# Design review: a nanobody against a putative Endozoicomonas amidophosphoribosyltransferase

The starting design is a 118-residue nanobody that lays all three CDRs across a largely basic patch of a putative amidophosphoribosyltransferase from Endozoicomonas.

Target sequence: MTASLAEVLRQHYHQEIWPEAIIPVPLHRKRLQQRGYNQALLLAKALNRQLKDKKMVLDKKMVKRIRATEAQQQLKASERLKNIRGAFVCRETGYRHVAIVDDVVTTGETVSELSRVLKKQGVKTIDVWCLVRTPAI

Starting nanobody: EVQLVESGGGLVQAGGSLRLSCAASGSISTDGVRRWYRQAPGKQRELVASISSSGSADYVDSVKGRFTISRDNAENTLYLQMNSLKPEDTAVYYCWDFDFDNDDELYWGQGTQVTVSS

Backbone model:
């Protein structure tokens, strides 16, 4: 699966500028403890190995996922799901062009909020890489 | 242990201004994100503004242009300047701190009441 995606990316970026860094979409700390792994991180690691010649940085620590607010711990699940704003915090960065990696993109709300936070930190170009999406990449 | 204490809330007429402060006791991270949240009666707590360690500020649409978040790292103090206040801004305002350098520690203040009358 990842080998196929790496080849698609090589074709897509044939005459284009590659990202400086690969940013896996983070899991919330509690879900990582429950699940034991982050699928987006595993995908990003595999892609980075297969695209090693492009010398991109895999940066798994730049972005952290928190609940939309910690106050929402006591709220109903439906109320928590409505509030994606504030779900991410981002370290200071010098990157101008990054790729966000997620294994499945459905509504795009998570990627949109992460993209907004990264742009506020000075990132100019954000690409999204995923295994499962609509037929067009 | 870090404790966050808000001040500067009160009663103000619509169109008025308030400046909220959040003092931190203890050692605060040099690489952290600070925010203001608010909670109106019967509503969920919502983000108002966020500021990075270097001073990059971000706002929700409802307050953009009226509110200004700032931080004084030397004094370990976070501010929210609130201008052109509306009755819809009535809420308890909470200070918030996230620390990348201290095992992703997250701190909340106890809140300060802001009431905007017509």
């Amino acid at each position: 699966m990842t080998a196929s995606l790496a080849e698609v990316l090589r074709q897509h970026y044939h005459q284009e500028i590659w990202p400086e860094a690969i940013i896996p979409v983070p899991l919330h700390r509690k879900r990582l403890q429950q699940r034991g792994y982050n699928q987006a991180l595993l995908l990003a690691k595999a892609l980075n190995r297969q695209l090693k010649d492009k010398k991109m940085v895999l940066d798994k620590k730049m972005v952290k996922r928190i609940r939309a607010t910690e106050a929402q711990q006591q709220l109903k699940a439906s109320e928590r799901l409505k509030n994606i704003r504030g779900a991410f915090v981002c370290r200071e960065t010098g990157y101008r062009h990054v790729a966000i990696v997620d294994d499945v993109v459905t509504t795009g709300e998570t990627v949109s909020e992460l993209s907004r936070v990264l742009k506020k930190q000075g990132v100019k170009t954000i690409d999204v890489w995923c295994l499962v999406r609509t037929p067009a990449i | 242990e870090v404790q966050l204490v808000e001040s500067g809330g009160g009663l103000v007429q619509a169109g008025g201004s308030l400046r909220l402060s959040c003092a931190a006791s203890g050692s605060i991270s040099t690489d952290g994100v600070r925010r203001w949240y608010r909670q109106a009666p019967g509503k969920q707590r919502e983000l108002v503004a966020s500021i990075s360690s270097s001073g990059s500020a971000d706002y929700v649409d409802s307050v953009k242009g009226r509110f200004t978040i700032s931080r004084d790292n030397a004094e370990n103090t976070l501010y929210l300047q609130m201008n052109s206040l509306k009755p819809e801004d009535t809420a308890v305002y909470y200070c918030w701190d996230f620390d990348f350098d201290n095992d992703d520690e997250l701190y909340w203040g106890q809140g300060t009441q802001v009431t905007v009358s017509s």

Every structure and binding effect here is computed, not measured. Numbering is sequential along each chain, with no antibody scheme, and residues belong to the binder unless marked as the target's.

W96, F98 and F100 of CDR3 cover a surface around target I66 and V89, with V33 alongside. R35 hydrogen-bonds to the backbone of target G86 and F88, and CDR2 serines meet target E92. Aspartates pair with target K64, R85, R91 and R116.

## CDR1 and CDR3 around target R91

The first design is D31Y+L106I. D31 forms a salt bridge with target R91, while L106 has no lasting contact. In this variant, the binder's predicted hold on the target is stronger, and both edits carry forward. Y31 finds no steady partner and I106 only grazes target R67 and A68. W96 trades target V89 for packing and a backbone hydrogen bond at target A68, while F98 leaves target K64. A resettled CDR3 may explain the gain.

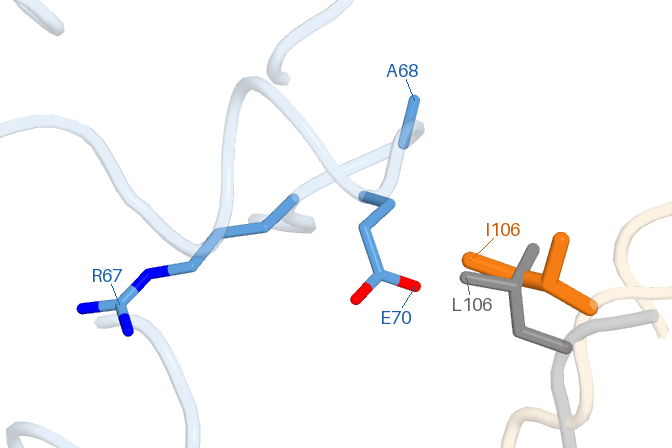
L106I beside target R67, A68 and E70, with the old side chain gray, the new one orange and target residues blue. The close-ups each come from a single predicted structure, whose polar contacts are dashed; the description keeps to bonds found in a majority of the models.

V33P+D58Y+F100L+D101E changes V33, which rests on target V89, and D58, which pairs with target R85 and R116. It also replaces F100, lying against target K64, V89, C90 and R91, and D101, now only brushing target R91. Here is what the set does: it sharply lowers predicted affinity, and it is dropped. No reliable pose emerges, though lost charge pairing and aromatic packing are plausible causes.

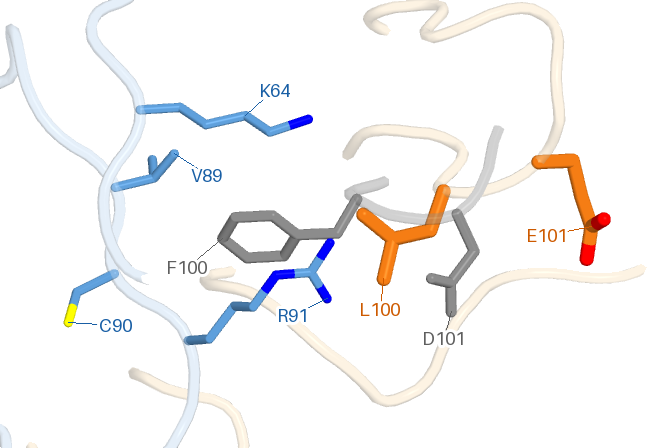
F100L+D101E overlaid on the earlier pose, with target K64, V89, C90 and R91.

S56H+F100Y alters the same ring and a serine that hydrogen-bonds to the backbone of target K120. The modelled bond with the target is far weaker than in the best design so far. H56 merely skims target K120 and Q121, while Y100 keeps most of the packing and adds hydrogen bonds to the backbone of target C90 and R91. These apparently fail to offset the lost serine bond or the cost of burying a hydroxyl.

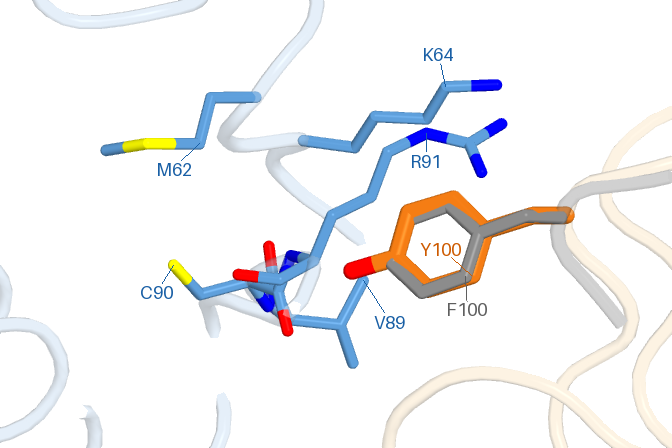
F100Y among target M62, K64, V89, C90 and R91.

## CDR2 and the stretch from target G86 to E92

S53A+S54G replaces two serines that hydrogen-bond to target E92. The predicted interface is plausibly more stable, and both edits join D31Y+L106I in the best design so far. A53 and G54 each bond to target E92 through their backbone, and A53 also packs against it. Small residues may let the turn fit more closely around the carboxylate.

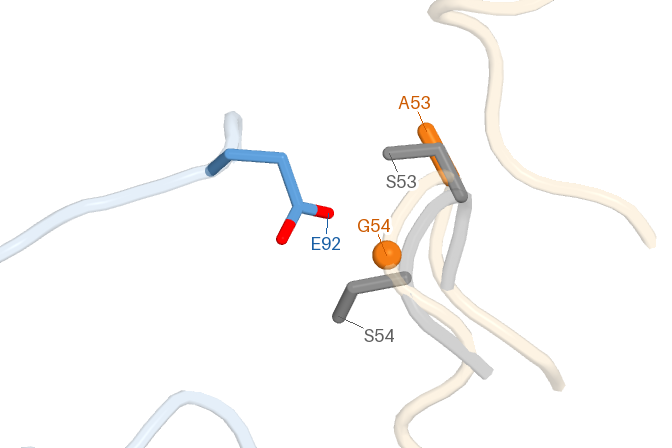
S53A+S54G next to target E92.

V33I+R35Y changes the valine on target V89 and the arginine bonded to the backbone of target G86 and F88. With these edits, predicted affinity will probably fall steeply, so neither is kept. The binder's placement becomes uncertain. Tyrosine probably cannot reproduce arginine's spread of hydrogen-bond donors, and isoleucine may crowd the site.

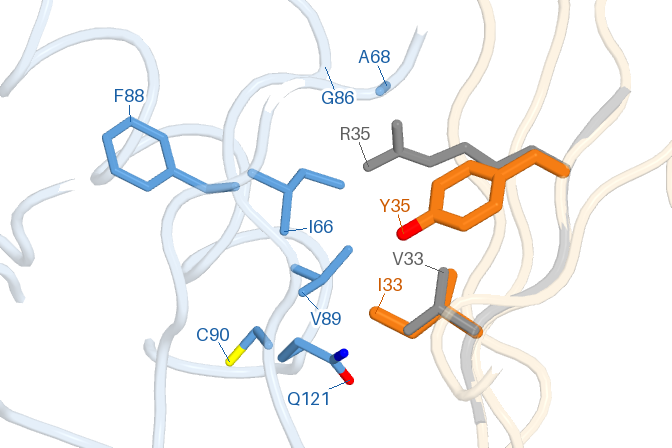
V33I+R35Y overlaid on the earlier pose, near target I66, G86, F88 and V89.

A53L+D101Y enlarges the alanine against target E92 and replaces an aspartate again paired with target R91. Once these are in the sequence, expected affinity is much lower. F98 regains target K64, but L53 and Y101 hardly reach the former partners. Leucine may be too bulky for the turn, and tyrosine cannot supply the charge.

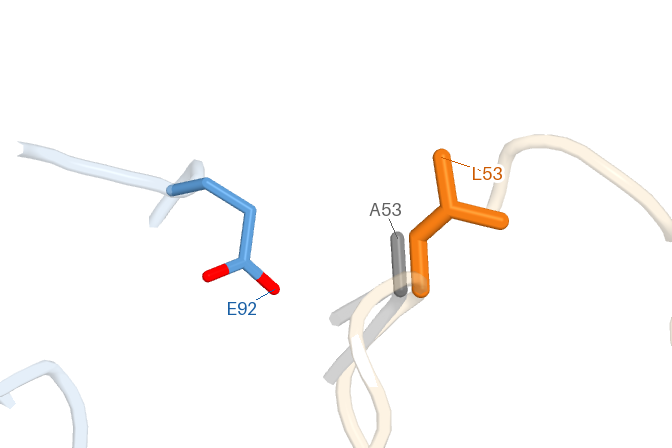
A53L beside target E92.

S52R+S56H replaces serines bonded to target E92 and the backbone of target K120, respectively. In this variant, the binder's computed hold is far weaker. There is no dependable pose to inspect, but both sites may need short polar side chains, even with an acid nearby for arginine.

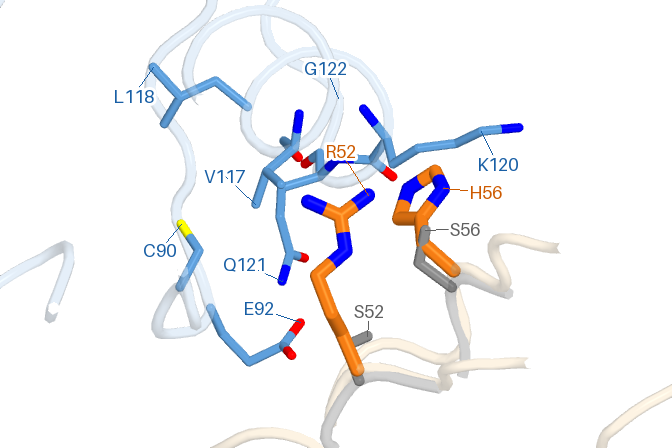
S52R+S56H overlaid on the earlier pose, near target E92, K120 and Q121.

## CDR3 over target K64 and I66

W96R+D104S removes a tryptophan lying on target I66 and A68, and a salt bridge to target K64. The effect on this binder is to lower predicted affinity greatly. The complex is poorly defined, perhaps because a positive charge replaces a broad ring on an already basic surface just as an acid is lost.

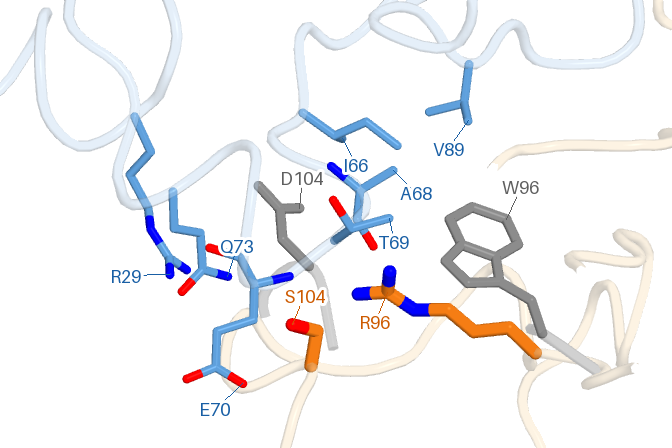
W96R+D104S overlaid on the earlier pose, near target R29, I66, A68 and V89.

Y59F+D104L changes the same aspartate and Y59, whose backbone bonds to target R85. The predicted bond with the target is much weaker than in the best design so far, with no trustworthy pose. Phenylalanine could in principle keep a backbone bond, so the lost charge is the likelier cause.

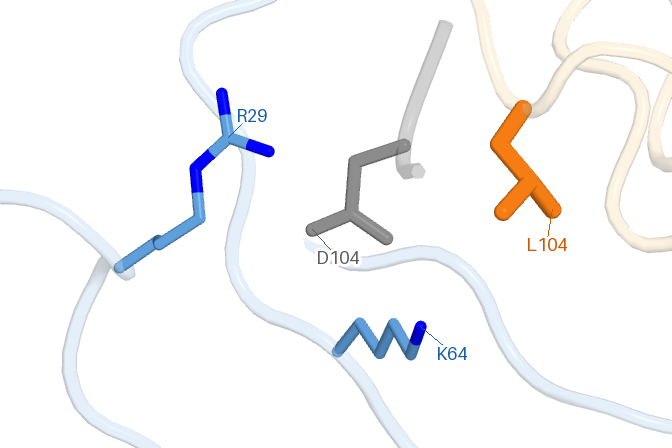
D104L overlaid on the earlier pose, with target R29 and K64.

F98Y+F100V edits the ring on target I66 and V89 and its neighbour, which spans target K64 and V89 through R91. The modelled interface afterwards is plausibly far less stable. Its geometry is unresolved, but an added hydroxyl and a smaller side chain could each spoil nonpolar packing.

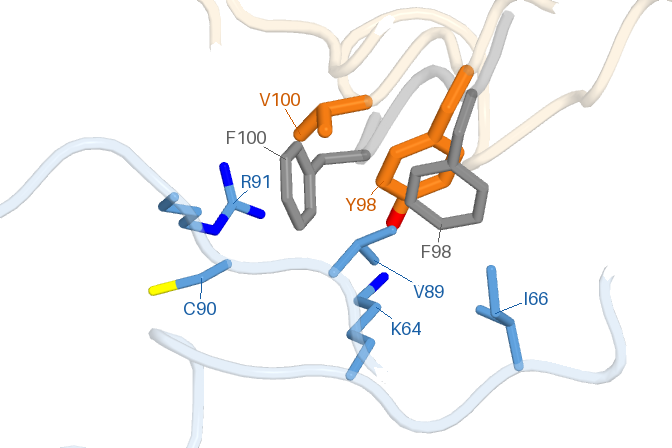
F98Y+F100V overlaid on the earlier pose, near target K64, I66, V89 and R91.

Y59F+F98I+F100W+D103T changes both rings again, along with Y59 at target R85 and D103, which has a salt bridge and backbone bond to target R29. Given these edits, predicted affinity will probably drop sharply. No clear arrangement results. The ring sites may depend on shape as well as hydrophobicity, though the lost acid could also matter.

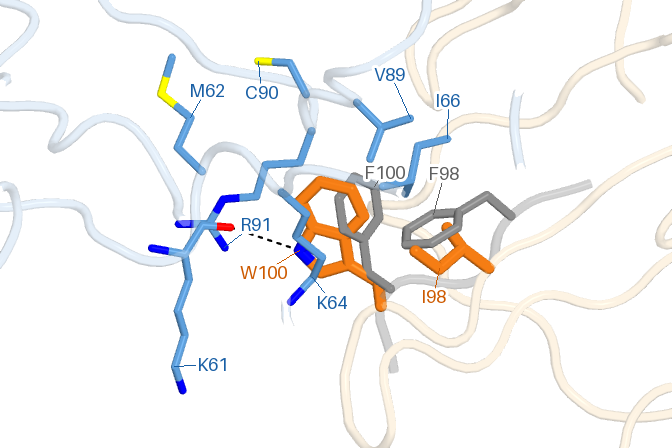
F98I+F100W near target K64, I66, V89, C90 and R91.

G54S+Y59R+F100S+D103K alters the backbone partners of target E92 and R85, the F100 ring, and the acid facing target R29. With these in the sequence, expected affinity is far lower, and the best design so far remains D31Y+S53A+S54G+L106I. The pose is uncertain. Serine at 54 is tolerated in the starting design, so suspicion falls on the missing ring and added positive charges.

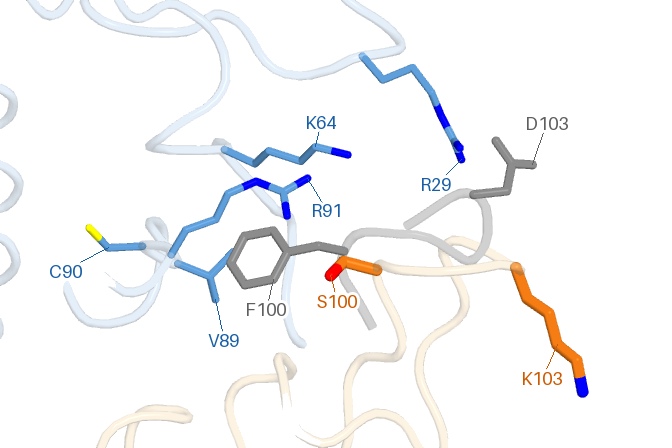
F100S+D103K overlaid on the earlier pose, near target R29, K64, V89 and R91.

## The rim and the aromatic centre

Y31D+A57Q+Y59I+E105K changes the rim: Y31 and E105 lack steady contacts, A57 brushes target K120, and Y59 has its backbone bond to target R85. In this variant, the binder's predicted hold is stronger, and all four edits carry forward. D31 recovers its salt bridge with target R91, Q57 and I59 only graze target K120 and R85, and K105 stays free. F98 regains target K64, while the binder's own K64 comes close to the like charge of target K120. The restored bridge may help, but position 31 changes in both directions in improved designs, so the contacts do not settle the cause.

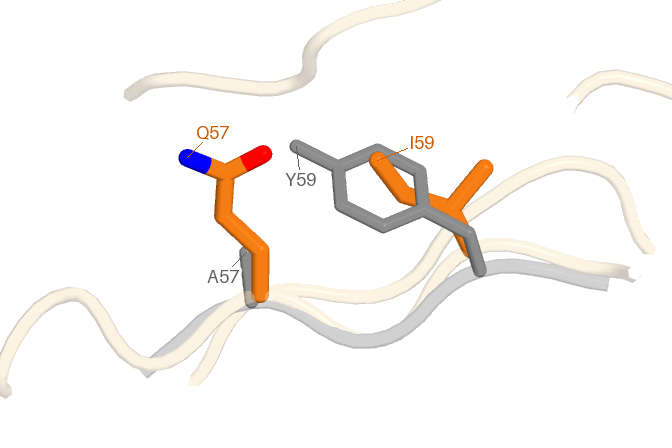
A57Q+Y59I, with no target residue near enough to draw.

S52G+G54F+F100A+D104Q changes two partners of target E92, the ring beside target V89, and the acid paired with target K64. Here is what that does: it cuts computed affinity severely, and the edits are discarded. No convincing pose forms. Lost packing, lost polar bonds and a crowded turn could all contribute.

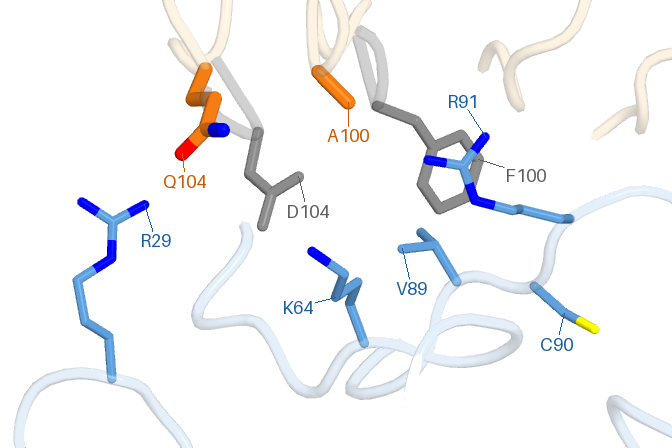
F100A+D104Q overlaid on the earlier pose, near target R29, K64, V89 and R91.

F100V+D104F replaces the ring and the acid that both meet target K64. The modelled bond with the target is far weaker than in the best design so far. The binder has no settled position, suggesting that a ring at 104 cannot make up for what is removed.

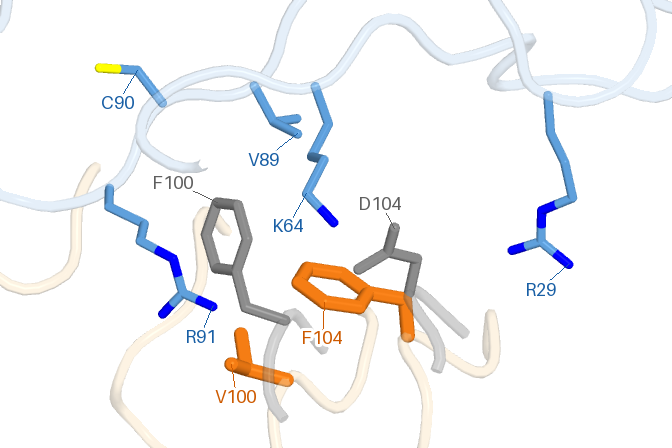
F100V+D104F overlaid on the earlier pose, near target R29, K64, V89 and R91.

D58G+F100L changes that ring again, plus the aspartate that pairs with target R85 and R116 and leans on target K120. The predicted interface is plausibly much less stable, so neither edit stays. Without a reliable pose, the lost salt bridges and reduced packing are equally credible causes.

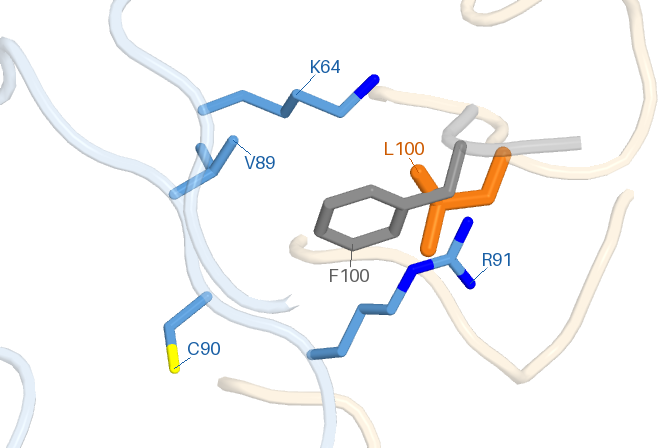
F100L overlaid on the earlier pose, with target K64, V89, C90 and R91.

## The whole interface

The best design overall is S53A+S54G+A57Q+Y59I+E105K+L106I, with D31 restored. Its interface is modelled with confidence, and it is predicted to bind far better than the start.

Final sequence: EVQLVESGGGLVQAGGSLRLSCAASGSISTDGVRRWYRQAPGKQRELVASISAGGSQDIVDSVKGRFTISRDNAENTLYLQMNSLKPEDTAVYYCWDFDFDNDDKIYWGQGTQVTVSS

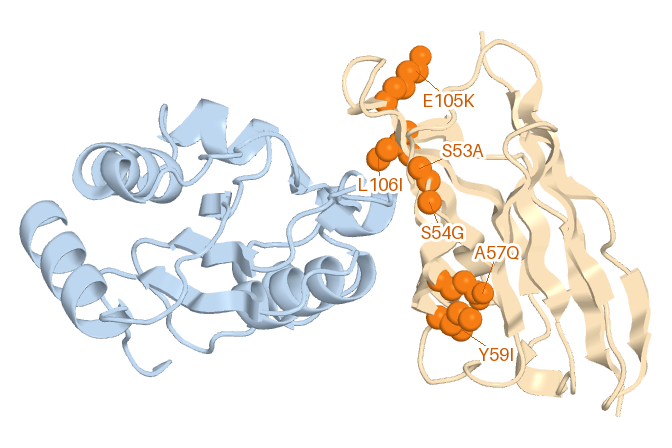
The final complex, with the target pale blue, the binder pale orange and side chains that differ from the start as orange spheres.

The predictions favor an aromatic centre of W96, F98 and F100 over target I66, V89 and their neighbours. Every design replacing one of these rings fares much worse, although none tests such an edit alone. Around them, the predictions favor acids facing the target's bases: D58 at target R85 and R116, D101 at target R91, D103 near target R29, and D104 at target K64.

They also favor keeping V33 and R35 against the target strand, and small residues in CDR2: S52, A53 and G54 around target E92, and S56 at the backbone of target K120. Positions 31, 57, 59, 105 and 106 appear to offer the most room for variation. The changes they disfavor are added bulk in the CDR2 turn, reshaped CDR3 rings, and loss of the acids at 58, 101, 103 and 104.